# A minibinder against an Aquimarina diphosphokinase

A leucine on one of the target's loops sits amid a cluster of aromatic and aliphatic binder side chains. The target is 2-amino-4-hydroxy-6-hydroxymethyldihydropteridine diphosphokinase from Aquimarina, and the binder is a helical protein of 69 residues. All structures and binding outcomes here come from computation, and none has been measured.

Target: MKTKKTITELLISLGSNIEPRDFYLQQAVSLIKQHLGKVVNYSSVYQTPAWGFVSTTFLNACVTIQTDKDTKSALNILQHIEIDLGRKQKEGAAYEARPIDLDIIYSSEGIFCYRKLTVPHPLMQQRKFVLIPMLDIAAHQRHPLLHKTTQELLKNCTDSSEIRLTKYQLT

Starting binder: QPAGEISPELKKGYDNLSQEQLEEFYLYVKRLLREARASGEYSEAEIRLLESEAKHIAKRGFSPEILNQ

That leucine is target L145, met by binder L10, Y14, L17 and F25. The binder's second helix lies along the target stretch from I111 to P122, and its third reaches L123, Q126 and R127. Each step alters the incumbent, the best design so far, and is compared with it.

## The helices over the target's proline loop

Step 1 makes Y28K+L32F+E41N, and the modelled interface deteriorates sharply. In helix 2, Y28 had covered target K116, L117, T118, H121 and P122, while L32 touched P122; loop residue E41 had no lasting contact. The variant cannot be placed reliably. A lysine near target K116 or extra bulk at P122 could be responsible, but the substitutions are not separated.

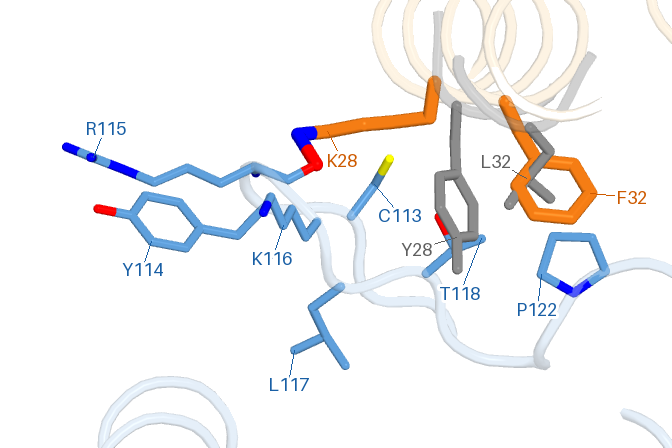
Y28K and L32F near target K116, T118 and P122, with old side chains gray, new ones orange and target residues blue. Only one of the repeated predictions is pictured each time, with dashes for its possible hydrogen bonds; the description keeps to bonds found in a majority of the models.

Step 2, E53A, is favored by the calculation. This helix 3 glutamate only grazes target P122, L123 and Q125, and alanine makes no steady contact. The gain may come from removing an unpaired charge beside a largely nonpolar patch. E53A is carried forward.

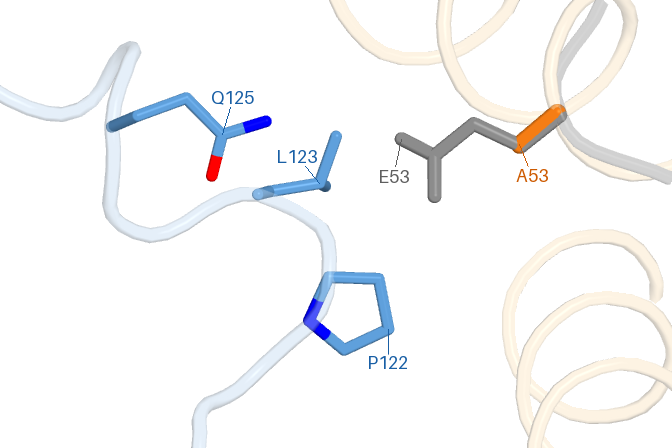
E53A beside target P122, L123 and Q125.

## The cluster around target L145

With G13M in step 3, predicted binding is far weaker. The helix 1 glycine just brushes target L145, and methionine leaves no dependable binding mode. There is probably too little room for a long side chain.

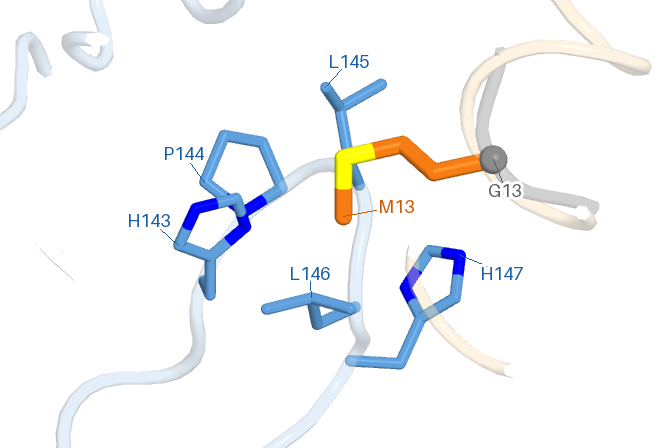
G13M, laid onto the earlier pose, near target P144, L145 and L146.

Step 4 tries E9I, which is strongly disfavored. E9 in helix 1 rests against target K148, and with isoleucine the docking becomes uncertain. A flexible acidic side chain plausibly suits a lysine neighbor better than a branched hydrocarbon, although no salt bridge is modelled.

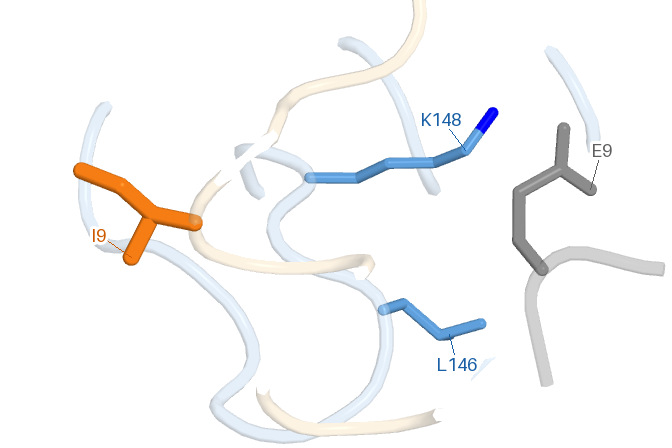
E9I, laid onto the earlier pose, near target L146 and K148.

L17K, in step 5, is far inferior by the score. The binder's loop leucine lies against target L145, whereas the lysine variant finds no convincing placement. A charge likely fits poorly in this hydrophobic cluster.

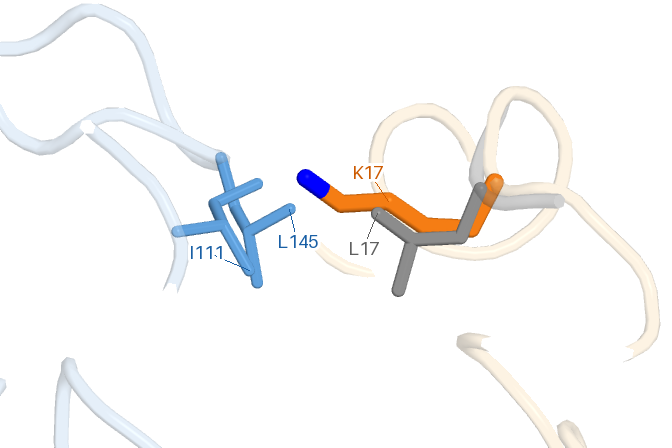
L17K, laid onto the earlier pose, near target I111 and L145.

Step 6 introduces F25G, and the modelled interface deteriorates greatly. From helix 2, the ring spans target I111, C113, T118 and L145; glycine only skims C113 and T118. Binder Y28 also loses H121, and V29 loses P122. New contacts, from L17 to target I111 and from E24 to Y114 and R115, including a salt bridge, do not compensate. The ring appears to link the target's strands to its leucine loop, and glycine may also loosen the helix.

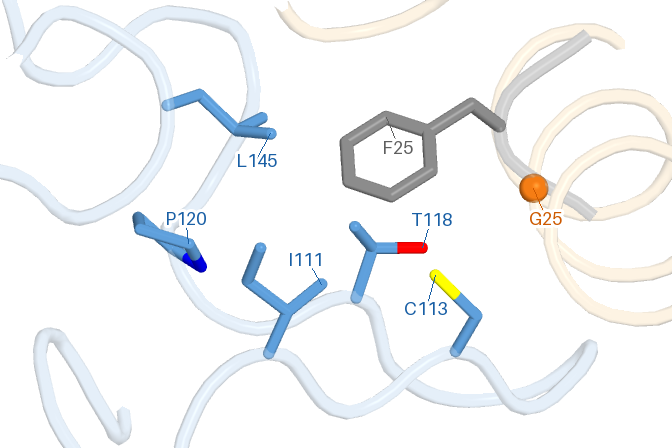
F25G among target I111, C113, T118 and L145.

## The strand edge and the leucine loop

In step 7, I6M+N16S+E24Q leaves predicted binding essentially unchanged, and the incumbent stays. Positions 6 and 16 have no steady target contact before or after. Q24 in helix 2 still touches target C113 but lacks the hydrogen bond from E24 to the K116 backbone, and binder L10 slips off L145. Neither loss seems decisive in this combination.

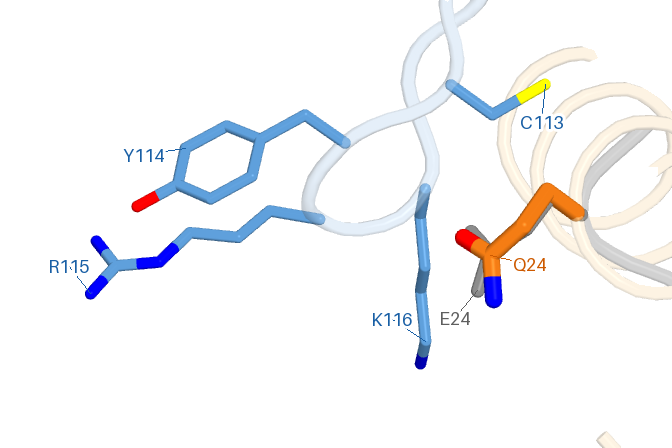
E24Q beside target C113, R115 and K116.

Y14N, step 8, is computed to be highly unfavorable. The helix 1 tyrosine packs against target L145. Asparagine, in a different binding pose, instead touches P144 and hydrogen-bonds to the R142 backbone. That polar contact seems a poor exchange for an aromatic face on leucine.

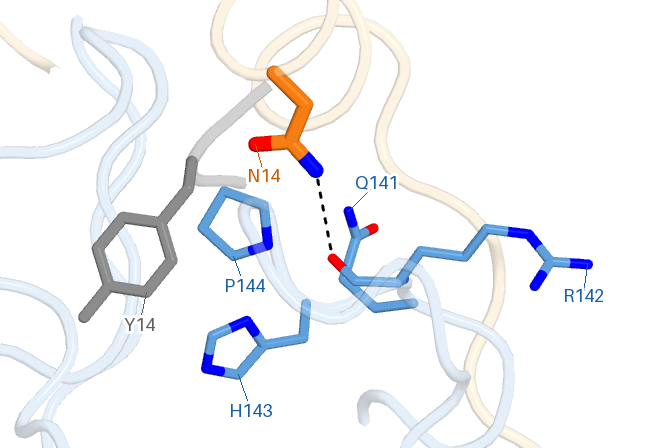
Y14N near target R142 and P144, with the old binder laid onto the new pose.

Step 9 tests L27F, and predicted binding is weaker. In the incumbent, this helix 2 leucine hardly reaches target K116, while phenylalanine packs against it. The added contact does not explain the decline.

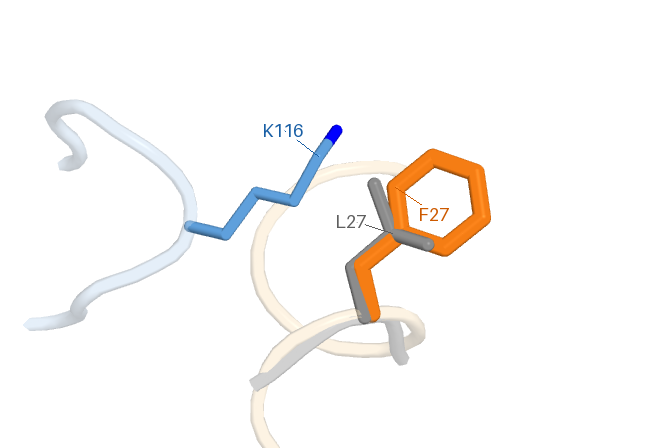
L27F beside target K116.

For P2D+L10R+F25Q in step 10, the calculation is strongly unfavorable. Binder P2 has no regular target contact, but L10 lies on L145 and L146, and F25 reaches from the strands to L145. No trustworthy complex emerges. Making both hydrophobic positions polar is the likely cause, though their shares are unknown.

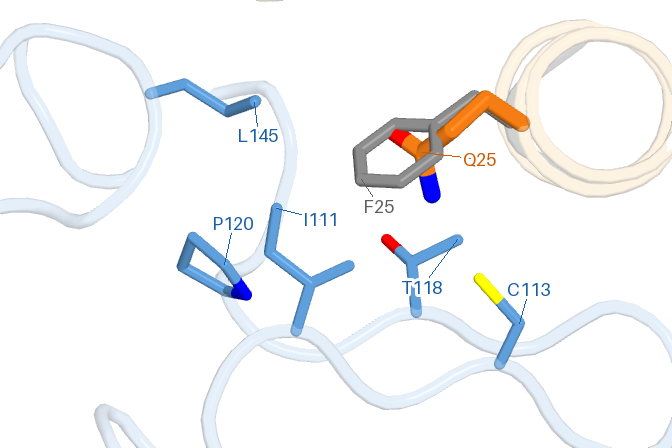
F25Q, laid onto the earlier pose, among target I111, C113, T118 and L145.

Step 11, E9N+L17E+S39P, is far inferior by the score. It replaces the residues that meet target K148 and L145, along with a loop serine that has no stable contact, and the binder's position becomes unresolved. The acid at 17 is a suspect, given the lysine result, but it is not isolated.

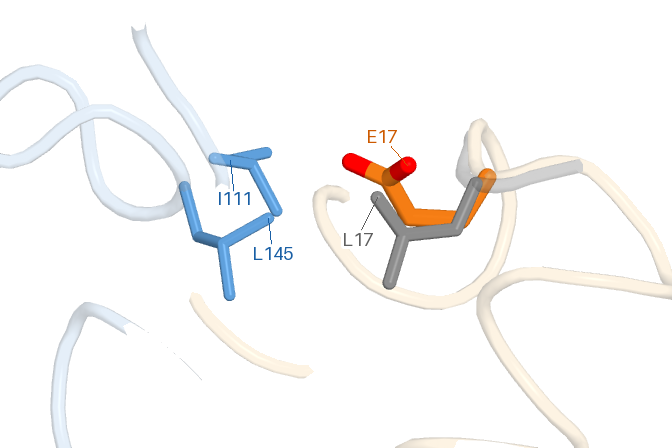
L17E, laid onto the earlier pose, near target I111 and L145.

## The two leucine patches, target L123 and L145

Step 12 makes L50F, and the modelled interface deteriorates severely. L50 in helix 3 sits on target L123, and phenylalanine yields no reliable arrangement. Both are hydrophobic, so size or shape is probably the difficulty.

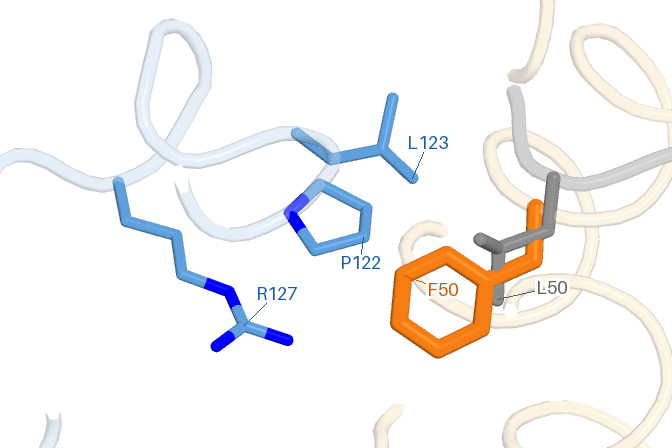
L50F near target P122, L123 and R127.

The calculation heavily disfavors L17N in step 13. Asparagine still touches target L145, hydrogen-bonds to its backbone, and both contacts and hydrogen-bonds to H147. The pose shifts, bringing binder Y14 onto L146 and N16 onto H147, but L10 loses L145 and F25 loses I111 and C113. Together with the lysine and glutamate variants, this suggests that position 17 needs hydrophobic packing more than hydrogen bonds.

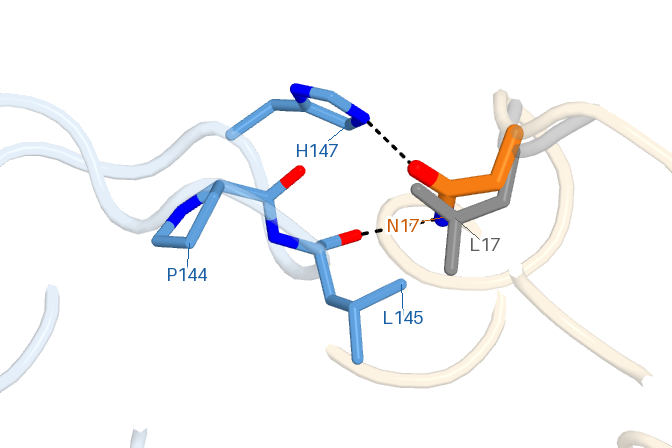
L17N near target L145 and H147, with the old binder laid onto the new pose.

Under E46Y, step 14, predicted binding is much weaker. E46 in helix 3 packs against target L123 and forms a salt bridge with R127. Tyrosine cannot supply that charge pair, which may be why the variant has no well-defined pose.

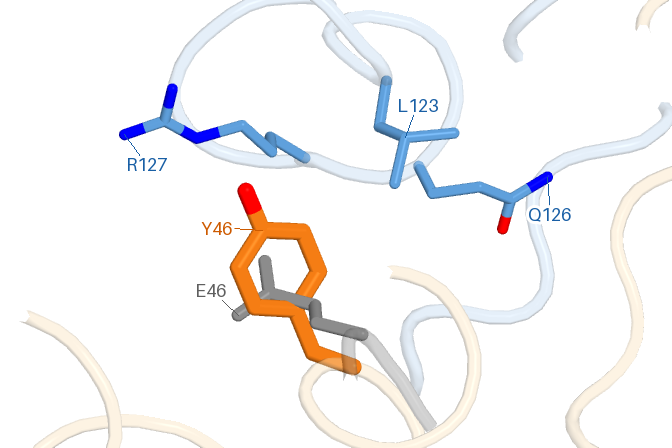
E46Y near target L123, Q126 and R127.

## Along the second and third helices

Step 15 combines Q21V+V29I+R31M, and the modelled interface improves. All lie in helix 2. Q21 packs on target C113, whereas valine only brushes I111 and C113. Isoleucine keeps the valine's contact with P122. R31 grazes target R115 and K116, and methionine grazes only K116. Removing a positive charge near basic residues may help, as may the larger side chain at P122, but no substitution can be credited alone. All three join the incumbent.

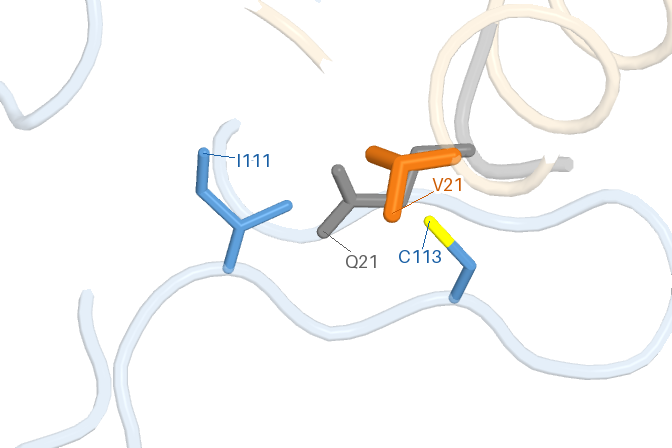
Q21V beside target I111 and C113.

Step 16, I29Y+R34E+L49T, is computed to be very unfavorable. Tyrosine stays on target P122, and position 34 has no steady contact either way. T49 retains the leucine's contacts with L123 and Q126 and adds a hydrogen bond to Q126, while binder L50 gains P122. However, F25 loses L145, and Y28 loses H121 and P122. The bulky tyrosine may pry helix 2 away, though the other substitutions could contribute.

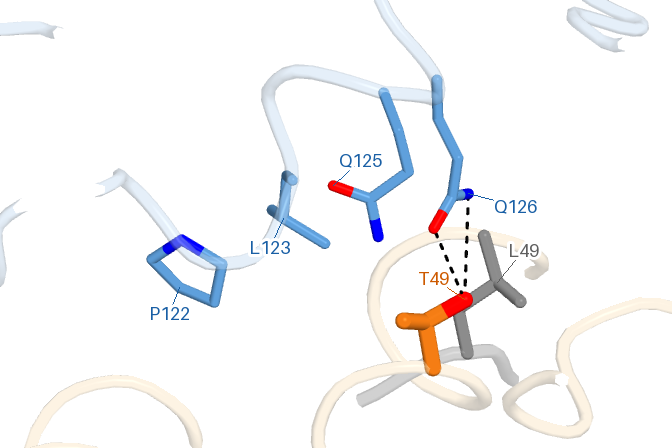
L49T near target L123, Q125 and Q126.

With S7T+R34K+E46F in step 17, predicted binding is again far weaker. Binder S7 only skims target L146 and R34 has no steady partner, but E46 touches W51 and L123 and pairs with R127. The variant has no credible pose. The other changes are conservative, so losing the acid is the likeliest cause, consistent with E46Y.

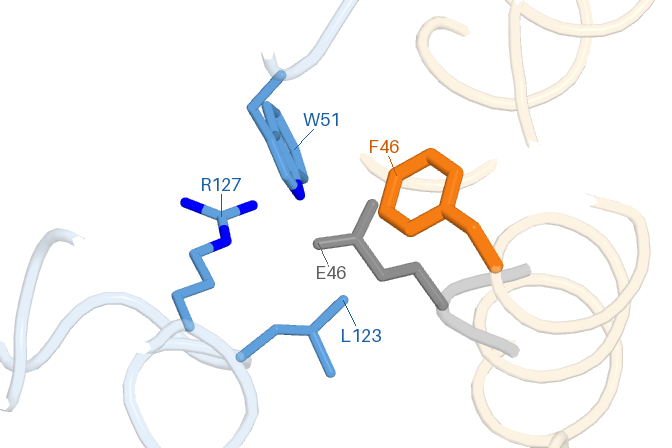
E46F near target W51, L123 and R127.

A53Q, step 18, is superior by the score and is kept. Where alanine made no lasting contact, glutamine hydrogen-bonds to the backbone of target P122. Its amide can donate to a backbone carbonyl, which the original charged glutamate cannot. This plausibly explains the order of glutamine, then alanine, then glutamate.

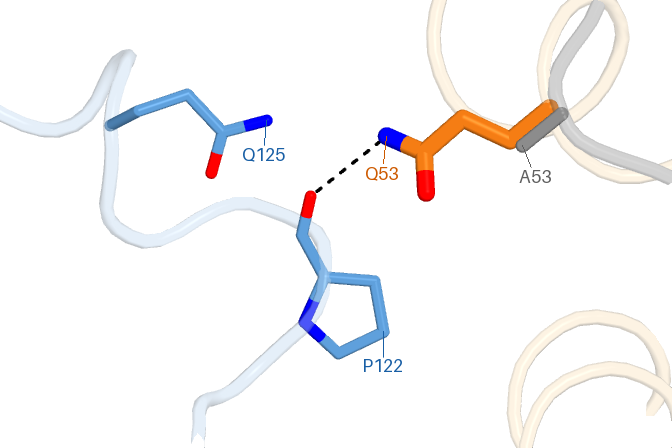
A53Q beside target P122 and Q125.

Step 19 tries Y28Q, and the modelled interface neither improves nor deteriorates appreciably, so tyrosine stays. Glutamine gives up the ring's packing from target K116 to P122, but touches C113 and hydrogen-bonds to the R115 backbone. Binder M31 settles onto K116, L50 gains P122, and R34 no longer lies close to the like charge of K116. These adjustments may offset the lost ring, so the setback in step 1 cannot simply be blamed on removing tyrosine.

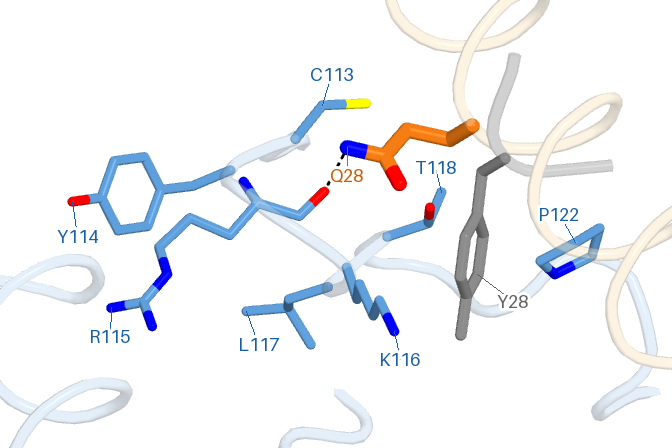
Y28Q near target C113, R115, K116 and P122.

## The whole interface

The best design comes from step 18 and carries Q21V+V29I+R31M+E53Q relative to the start. It is far superior to the starting design by the score, and its interface is predicted with confidence.

Final binder: QPAGEISPELKKGYDNLSQEVLEEFYLYIKMLLREARASGEYSEAEIRLLESQAKHIAKRGFSPEILNQ

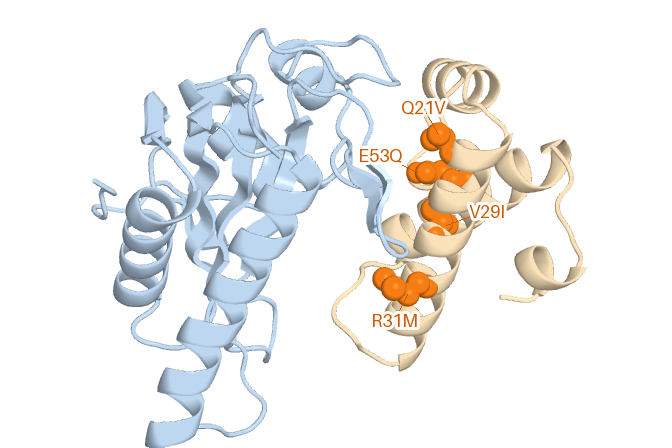
The final complex, with the target pale blue, the binder pale orange and side chains that differ from the start as orange spheres.

The predictions favor a hydrophobic cluster around target L145, built from binder Y14, L17 and F25, with L10 alongside and F25 also reaching the strands. Nearby, they prefer glycine at 13 and glutamate at 9, facing target K148. At target P122 and L123 they favor aliphatic side chains, such as I29 and L50, with the acid E46 paired to R127 and the neutral amide Q53 reaching the P122 backbone. Position 28 accepts tyrosine or glutamine, and V21, I29 and M31 are supported only as a group.

The calculations argue against polar or charged replacements in the L145 cluster, a long side chain at 13, and aromatic rings at 27, 46 or 50. New hydrogen bonds do not rescue predicted binding when the hydrophobic packing is disrupted.